An antibody Fv against a HalOD1 domain from Halovivax

How can an antibody hold a surface where acids, bases and nonpolar side chains lie close together? Covering a charged group strips away its water, and the binder has to offer something in return. That was the problem posed by this site on a HalOD1 output domain-containing protein from Halovivax.

The target sequence: MTTPTPSTNSHRRDLTMAITDAVADATDSEPLELTPLYEAIDPDALGALFAGRESTGKEITFTYEGRRVTVTDKSQVIVGKEQSV

The starting Fv: VH: QVQLVQSGAEVKKTGSSVKVSCKASGYTDDDYYMHWVRQAPGQALEWMGHFYIEGGVPKYNDKFKGRVTLTVDRSMSTAYMELSSLRSEDTAMYYCKTTDGPFDYWGQGTMVTVSS VL: DIVMTQSPDSLAVSLGERATINCKSSQSLAVSLKNNALLTWYQQKPGQPPKLLIYWADILASGVPDRFSGSGSGTDFTLTISSLQAEDVAVYYCQNSRSPPKTFGQGTKVEIK

Co-folded model of the target and the binder:
Amino acid sequence: MTTPTPSTNSHRRDLTMAITDAVADATDSEPLELTPLYEAIDPDALGALFAGRESTGKEITFTYEGRRVTVTDKSQVIVGKEQSV
Amino acid sequence: QVQLVQSGAEVKKTGSSVKVSCKASGYTDDDYYMHWVRQAPGQALEWMGHFYIEGGVPKYNDKFKGRVTLTVDRSMSTAYMELSSLRSEDTAMYYCKTTDGPFDYWGQGTMVTVSS
Amino acid sequence: DIVMTQSPDSLAVSLGERATINCKSSQSLAVSLKNNALLTWYQQKPGQPPKLLIYWADILASGVPDRFSGSGSGTDFTLTISSLQAEDVAVYYCQNSRSPPKTFGQGTKVEIK
């Protein structure tokens, strides 16, 4: 049997907040002004990046609030520039 | 190790409600999702919704949103799925399962039979 | 809603031969340019809950034999059993794991010819 939960160094709530904070900063908005993250990606899916504490080499890139957002298996959140109008 | 144990089989009449429990053991914190999936006899799996245990926030499949209520009692480590206004087509095996990905644990299933 | 369509609905394969199951999503499940996609495969035997086989389209779950593999990206995915064994007789489901509702395909029944 595997351990019951992944490492807490990539806590789902903290990652969700990191994403929304980074996008709010990039769009000069408050976090509460953003659409819910689950409309862009199911936050439950982000947990797979941290499975078993072993690096998967995977990253997740999706569009949120008009920006490309990349989340790495080291919990780095990268927000791209605004897509062309 | 994680185990999910569900409540026993139910026989219900149309128009009533059912509440299925799913007790989780082996977790060290509440940082996980509980999903509910059902399967009518001989049919495909159907995702009903999930609930982020620590955050207390449900997300429903809109097909069921008006009739499904997901809740959790964190002190008892028990998740609940309540389906109201039961119809005969709600006859199915109801499963709880945890978080997507490599820690995808399933309960044993709860058979709910709805008859008029 | 993302519609998940599997083909074929049933498949009969001789022991030791290759079984191939296809799954198509109505919208992209991609989450990067490197063929990362949030597509999950399950195996279900009669009277049992589903069992995880593959997540992220191509990552084999712990304890699953290496005769199972997943491939594909975007909207088109494949589950392959390289050499069918008797214990592989089951129904196989793909699932959208990218966004709610996390819909399943209709299933593919695999039998021994």

Every structure and binding effect described here was computed, and none was measured. Numbering runs sequentially along each chain, without an antibody numbering scheme. Binder residues are marked VH or VL, and unmarked residues belong to the target.

We began with VL Asp58→Gln. Assuming the binder acquired this change, the complex was predicted to be about as stable as before. The CDR-L2 aspartate had formed a salt bridge with the target's Lys58, whereas glutamine found no lasting partner, and neighbouring contacts with Lys58 and Glu59 also lapsed. The bridge apparently added little, perhaps because water competed for both charges. The starting design remained the current lead.

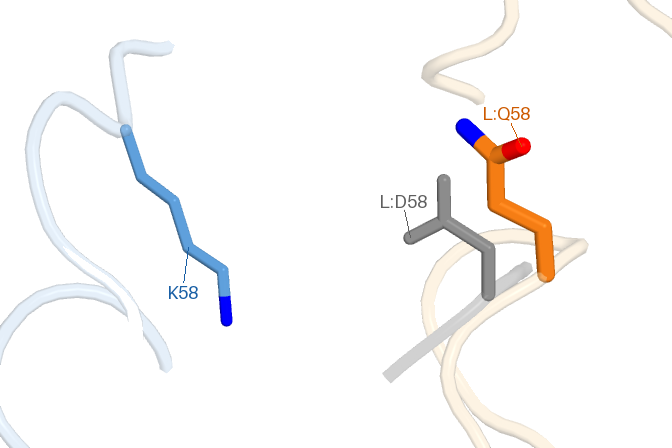
VL Asp58→Gln beside the target's Lys58, with the old side chain gray, the new one orange and target residues blue. Throughout, dashed lines are the polar contacts of just the one model drawn; some don't hold up in repeat predictions, and the text doesn't count them.

Round two gave the mutant VH Gly55→Ala + VL Arg98→Val; predicted binding was enhanced. In CDR-H2, the new methyl group brushed Tyr38. In CDR-L3, arginine had hydrogen-bonded to the backbones of Ala40 and Asp42, while valine only grazed Asp42. The pose shifted: VH His50 left Asp42 and VH Lys59 left Tyr38, but VL Ser32 and VL Lys34 reached Glu59, the lysine forming a salt bridge. That reseating may explain the gain, though neither change could be credited alone. Both were carried forward.

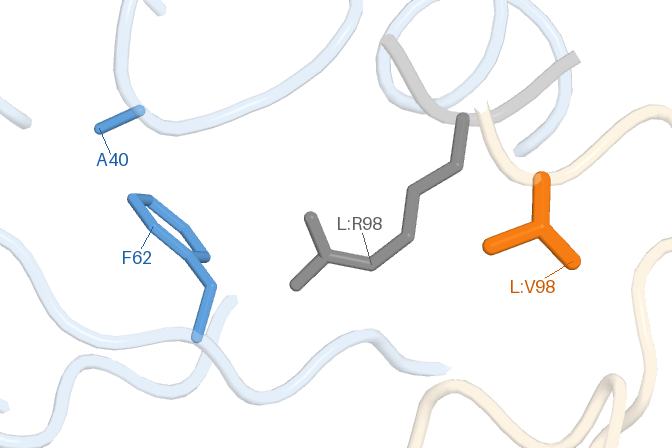
VL Arg98→Val with the target's Ala40 and Phe62.

Taken as a pair, VH Tyr27→His + VL Ser32→Thr appeared to disfavor binding strongly in the model. Histidine lost the tyrosine's faint touch on Asn9. Threonine kept Glu59 and added Ile60, but VL Asn36 lost its hydrogen bond to the Glu59 backbone. These modest differences did not explain so large a drop, and the pair was discarded.

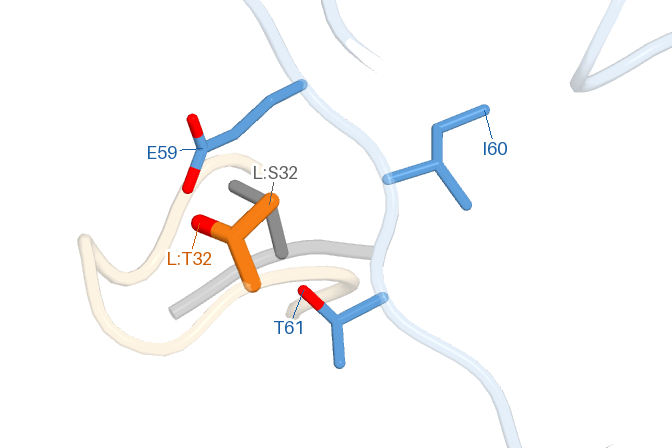
VL Ser32→Thr with the target's Glu59, Ile60 and Thr61.

With VL Trp56→His, in round four, the complex was expected to be far less stable. This CDR-L2 tryptophan had lain against Ala48, Leu49, Lys58 and Ile60 while hydrogen-bonding to the Ala48 backbone. The variant could not be placed reliably on the target. A smaller, more polar ring probably could not cover that largely nonpolar patch, so the tryptophan stayed.

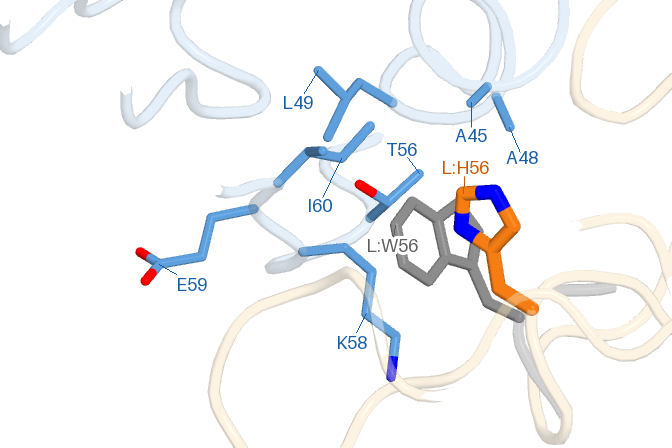
VL Trp56→His laid onto the earlier pose, with the target's Ala48, Leu49, Lys58 and Ile60.

Next came VH Tyr33→Lys + VL Pro100→Val; modelled binding was greatly diminished, and the binding mode became uncertain. The CDR-H1 tyrosine had rested on Pro43 and Asp44, and the CDR-L3 proline had skimmed Asp42. Lysine might seem a natural partner for those acids, but Arg12 was also nearby and may have repelled it. This round could not separate the changes, and neither was kept.

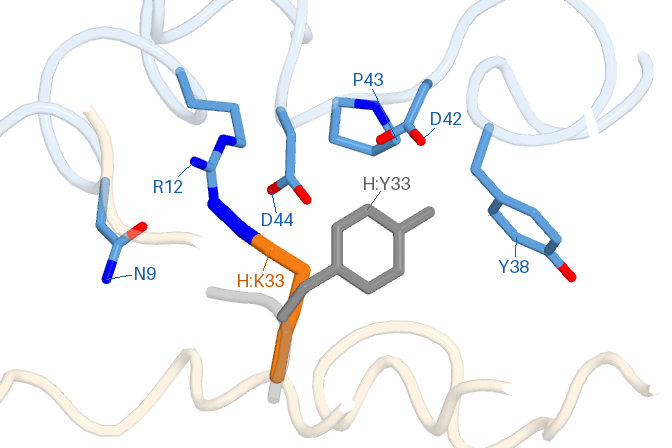
VH Tyr33→Lys with the target's Arg12, Asp42, Pro43 and Asp44.

Together, VL Leu33→Phe + VL Lys102→Arg appeared highly unfavorable for predicted binding. The CDR-L1 leucine had made glancing contact with Thr61 and Arg68, and the CDR-L3 lysine had formed salt bridges with Asp42 and Asp44. No trustworthy pose emerged. Arginine preserves the charge, so its different shape, or the bulk of phenylalanine, may have been the obstacle. We kept the current lead.

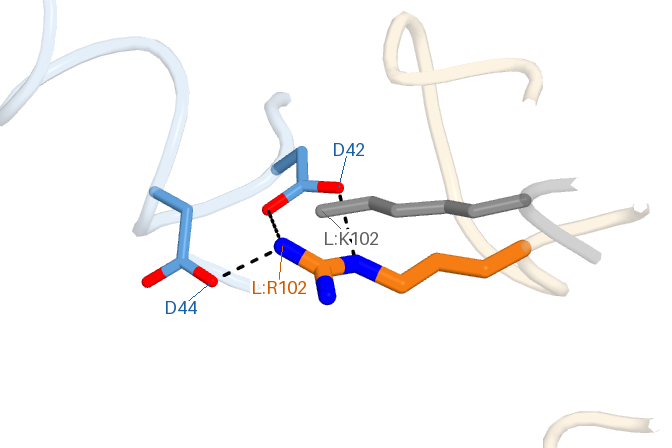
VL Lys102→Arg with the target's Asp42 and Asp44.

Given VL Lys34→Tyr + VL Asn36→Gln, in round seven, the complex was predicted to be much less stable, again without a dependable pose. In CDR-L1, the lysine had paired with Glu59, while the asparagine had met Lys58 and bonded to the Glu59 backbone. Replacing one and lengthening the other plausibly spoiled the fit along this target strand. Neither change was adopted.

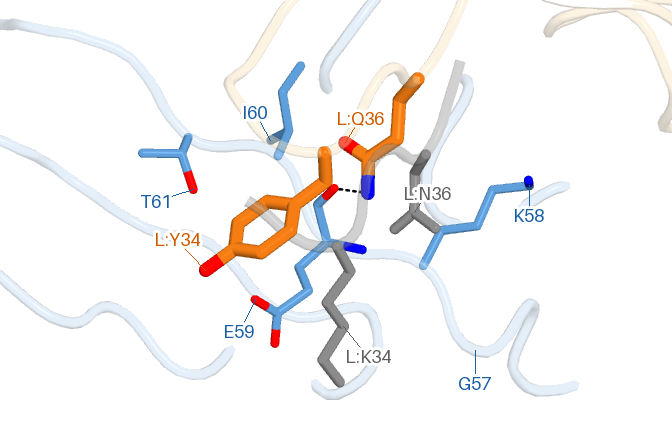
VL Lys34→Tyr + VL Asn36→Gln with the target's Gly57 through Thr61.

Round eight gave the mutant VL Val98→Leu; computed binding was diminished. Both side chains made only marginal contact with Asp42, so the contacts offered no explanation. Compact, beta-branched valine may simply have suited the shape of CDR-L3 better, and it stayed.

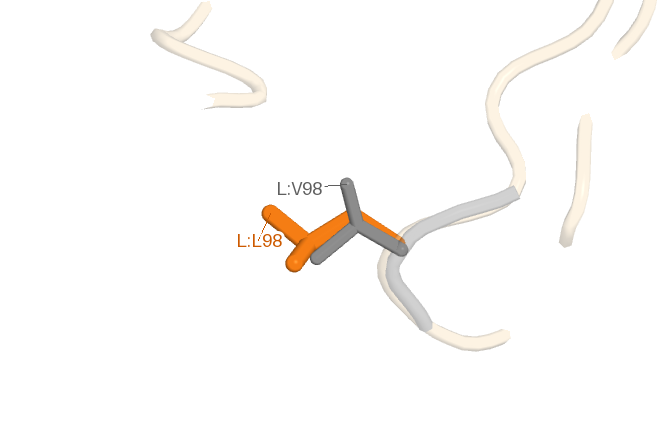
VL Val98→Leu, with no target residue close enough to be drawn.

In combination, VH Asp29→Asn + VL Ser32→Tyr appeared to disfavor binding in the calculation. Asparagine traded a CDR-H1 salt bridge with Arg13 for hydrogen bonds to Asn9. Tyrosine left the serine's partner, Glu59, to lie against Ile41 and form a backbone hydrogen bond with Thr61. Meanwhile VH Asp31 lost its salt bridge to Arg12, and VL Val31 slipped off Ile60. The new contacts apparently did not repay these losses, and the current lead stood.

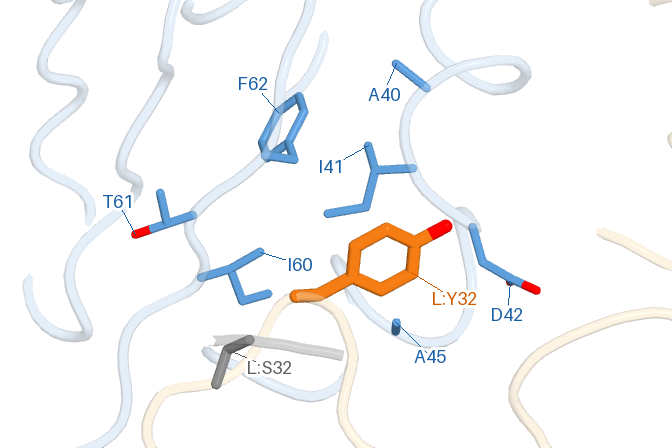
VL Ser32→Tyr, the old binder laid onto the new pose, with target residues including Ile41, Ile60 and Thr61.

Assuming the binder acquired VL Asn36→Asp + VL Pro100→Val, the complex was expected to be more stable. Aspartate, nearly the same shape as asparagine, kept the bond to the Glu59 backbone and added a salt bridge with Lys58. VL Lys34 exchanged its Glu59 salt bridge for a hydrogen bond to the Gly57 backbone. Valine, like proline, scarcely reached Asp42. The new charge pair was a plausible cause, though it was never tested alone. Both changes joined the current lead, and the tolerated valine made the lysine the likelier culprit in round five.

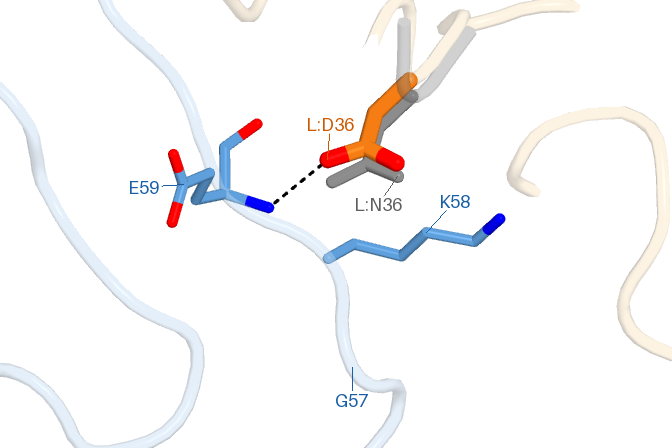
VL Asn36→Asp with the target's Gly57, Lys58 and Glu59.

Round eleven gave the mutant VH Tyr33→Gln; predicted binding was enhanced. Tyrosine had leaned against Arg12, Pro43 and Asp44. Glutamine gave up Arg12 but kept the other contacts and hydrogen-bonded to both Asp42 and Asp44. A neutral amide could plausibly satisfy those carboxylates without bringing a positive charge near Arg12, as lysine would have. This became the current lead.

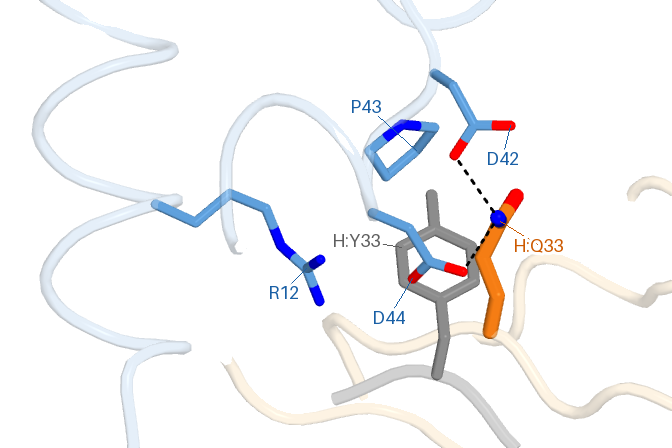
VH Tyr33→Gln with the target's Arg12, Asp42, Pro43 and Asp44.

Taken together, VH Tyr105→Gln + VL Trp56→Lys appeared to weaken modelled binding severely, and the pose was left unresolved. The CDR-H3 tyrosine had only brushed Thr5, whereas the tryptophan had covered the patch around Leu49 and Ile60. Lysine offered no broad flat face and would have brought like charge near Lys58. Round four made the tryptophan the stronger suspect, and both changes were dropped.

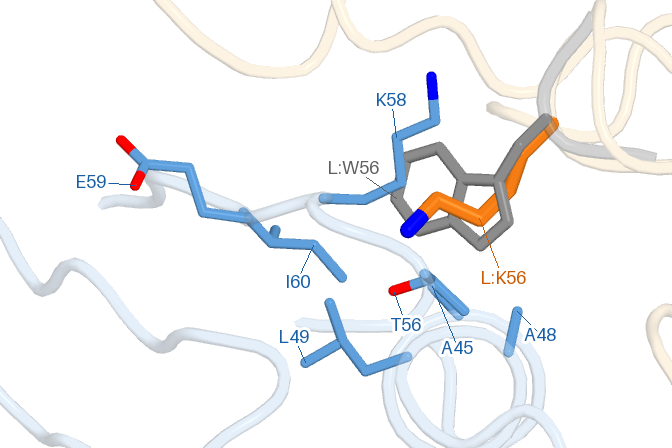
VL Trp56→Lys laid onto the earlier pose, with the target's Ala48, Leu49, Lys58 and Ile60.

With VH Tyr52→Lys + VH Gly101→Ala, the complex was computed to be less stable. In CDR-H2, lysine still met Tyr38 and Pro43, though presumably less snugly than a ring. In CDR-H3, glycine had lightly touched Thr8, Gly47, Ala48 and Phe50, while alanine pressed on Ala48 alone. VH Asp31 gained a salt bridge with Arg13, but VH Gln33 no longer nestled against Asp44. The added methyl may have crowded a close approach. The pair was set aside.

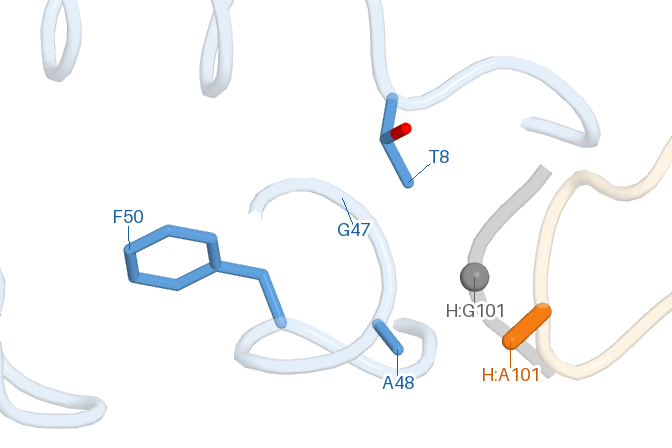
VH Gly101→Ala with the target's Thr8, Gly47, Ala48 and Phe50.

Round fourteen gave the mutant VH Gln33→Tyr + VL Lys34→Asn; predicted binding was sharply diminished. Tyrosine regained Arg12 but forfeited the hydrogen bonds to Asp42 and Asp44. Asparagine held neither of the lysine's partners, Gly57 and Glu59. Undoing round eleven would account for some of the decline, and its size suggested that the shorter side chain in VL cost something too. The current lead was retained.

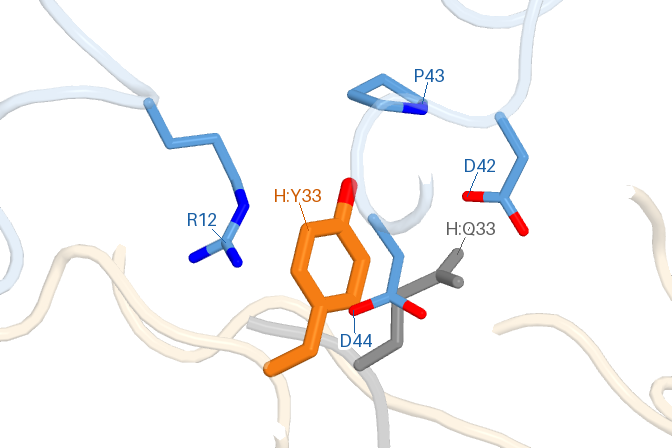
VH Gln33→Tyr with the target's Arg12, Asp42, Pro43 and Asp44.

As a pair, VH Met34→Ile + VL Val31→Asn appeared strongly to disfavor computed binding. Neither residue at VH position 34 held the target, so any effect there was probably indirect. In CDR-L1, asparagine kept the backbone hydrogen bond with Thr61 but lost valine's contact with Ile60, a poor partner for a polar amide. VH Asp31 also lost its Arg12 salt bridge, although VH Asp30 gained one with Arg13. Neither change went forward.

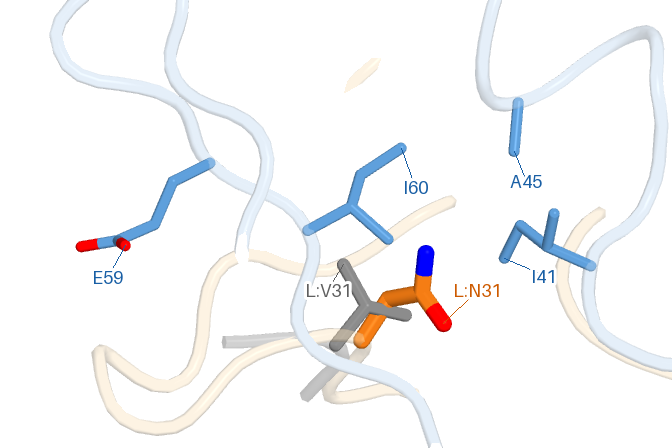
VL Val31→Asn with the target's Ile41, Ala45, Glu59 and Ile60.

Assuming the binder acquired VH Tyr52→Phe + VL Ile59→Arg, the complex was predicted to be far less stable, with no credible placement. The tyrosine had sat against Tyr38 and Pro43, and the CDR-L2 isoleucine against Thr56 and Lys58. Phenylalanine removed only a hydroxyl, while arginine would have set a positive charge beside Lys58. That repulsion seemed the likelier cause, without being isolated, and the pair was rejected.

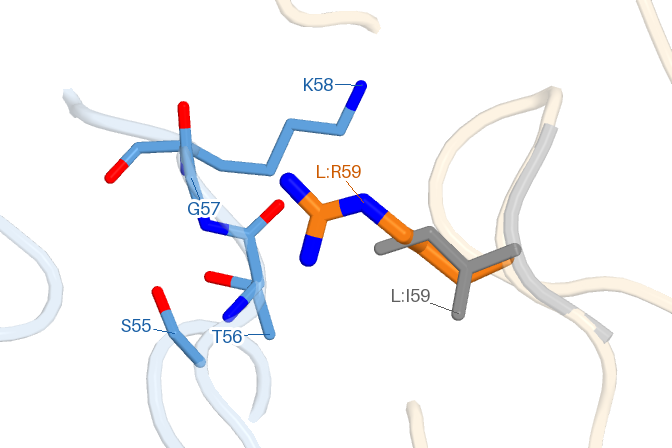
VL Ile59→Arg laid onto the earlier pose, with the target's Ser55, Thr56, Gly57 and Lys58.

The best design overall was therefore that of round eleven, carrying VH Gly55→Ala + VH Tyr33→Gln + VL Arg98→Val + VL Asn36→Asp + VL Pro100→Val. Its predicted binding was far better than at the start, and its interface was modelled with confidence.

The final Fv: VH: QVQLVQSGAEVKKTGSSVKVSCKASGYTDDDYQMHWVRQAPGQALEWMGHFYIEAGVPKYNDKFKGRVTLTVDRSMSTAYMELSSLRSEDTAMYYCKTTDGPFDYWGQGTMVTVSS VL: DIVMTQSPDSLAVSLGERATINCKSSQSLAVSLKNDALLTWYQQKPGQPPKLLIYWADILASGVPDRFSGSGSGTDFTLTISSLQAEDVAVYYCQNSVSVPKTFGQGTKVEIK

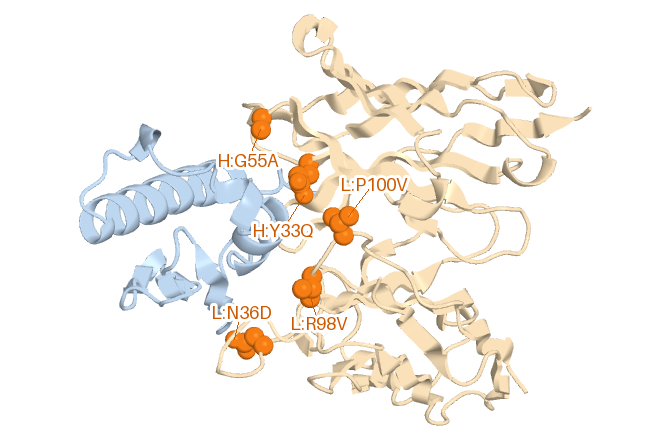
The whole final complex, with the target pale blue, the binder pale orange and side chains that differ from the start as orange spheres.

So what did this target want? The predictions favored a broad aromatic face at VL Trp56, over Ala48, Leu49, Lys58 and Ile60, and a neutral hydrogen-bonding amide at VH Gln33, facing Asp42 and Asp44. Those two preferences rested on single changes, as did valine over leucine at VL position 98.

The rest was inferred from contacts and paired changes. VH His35 and VL Lys102 helped hold the target's aspartates, while acidic VH Asp29, VH Asp31 and VH Glu54 met Arg12 and Arg13. Around Lys58, Glu59 and Ile60, the favored design used a short acid at VL Asp36, a long basic side chain at VL Lys34, and nonpolar VL Val31 and VL Ile59. Tyr38 was covered by VH Tyr52 and small nonpolar neighbours, including VH Ala55.

The predictions argued against shrinking the tryptophan and, more tentatively, against placing positive charge beside Lys58 or Arg12, putting a polar group against Ile60, or enlarging VH Gly101. Nor did every salt bridge count equally, since the one from VL Asp58 could be removed at little predicted cost.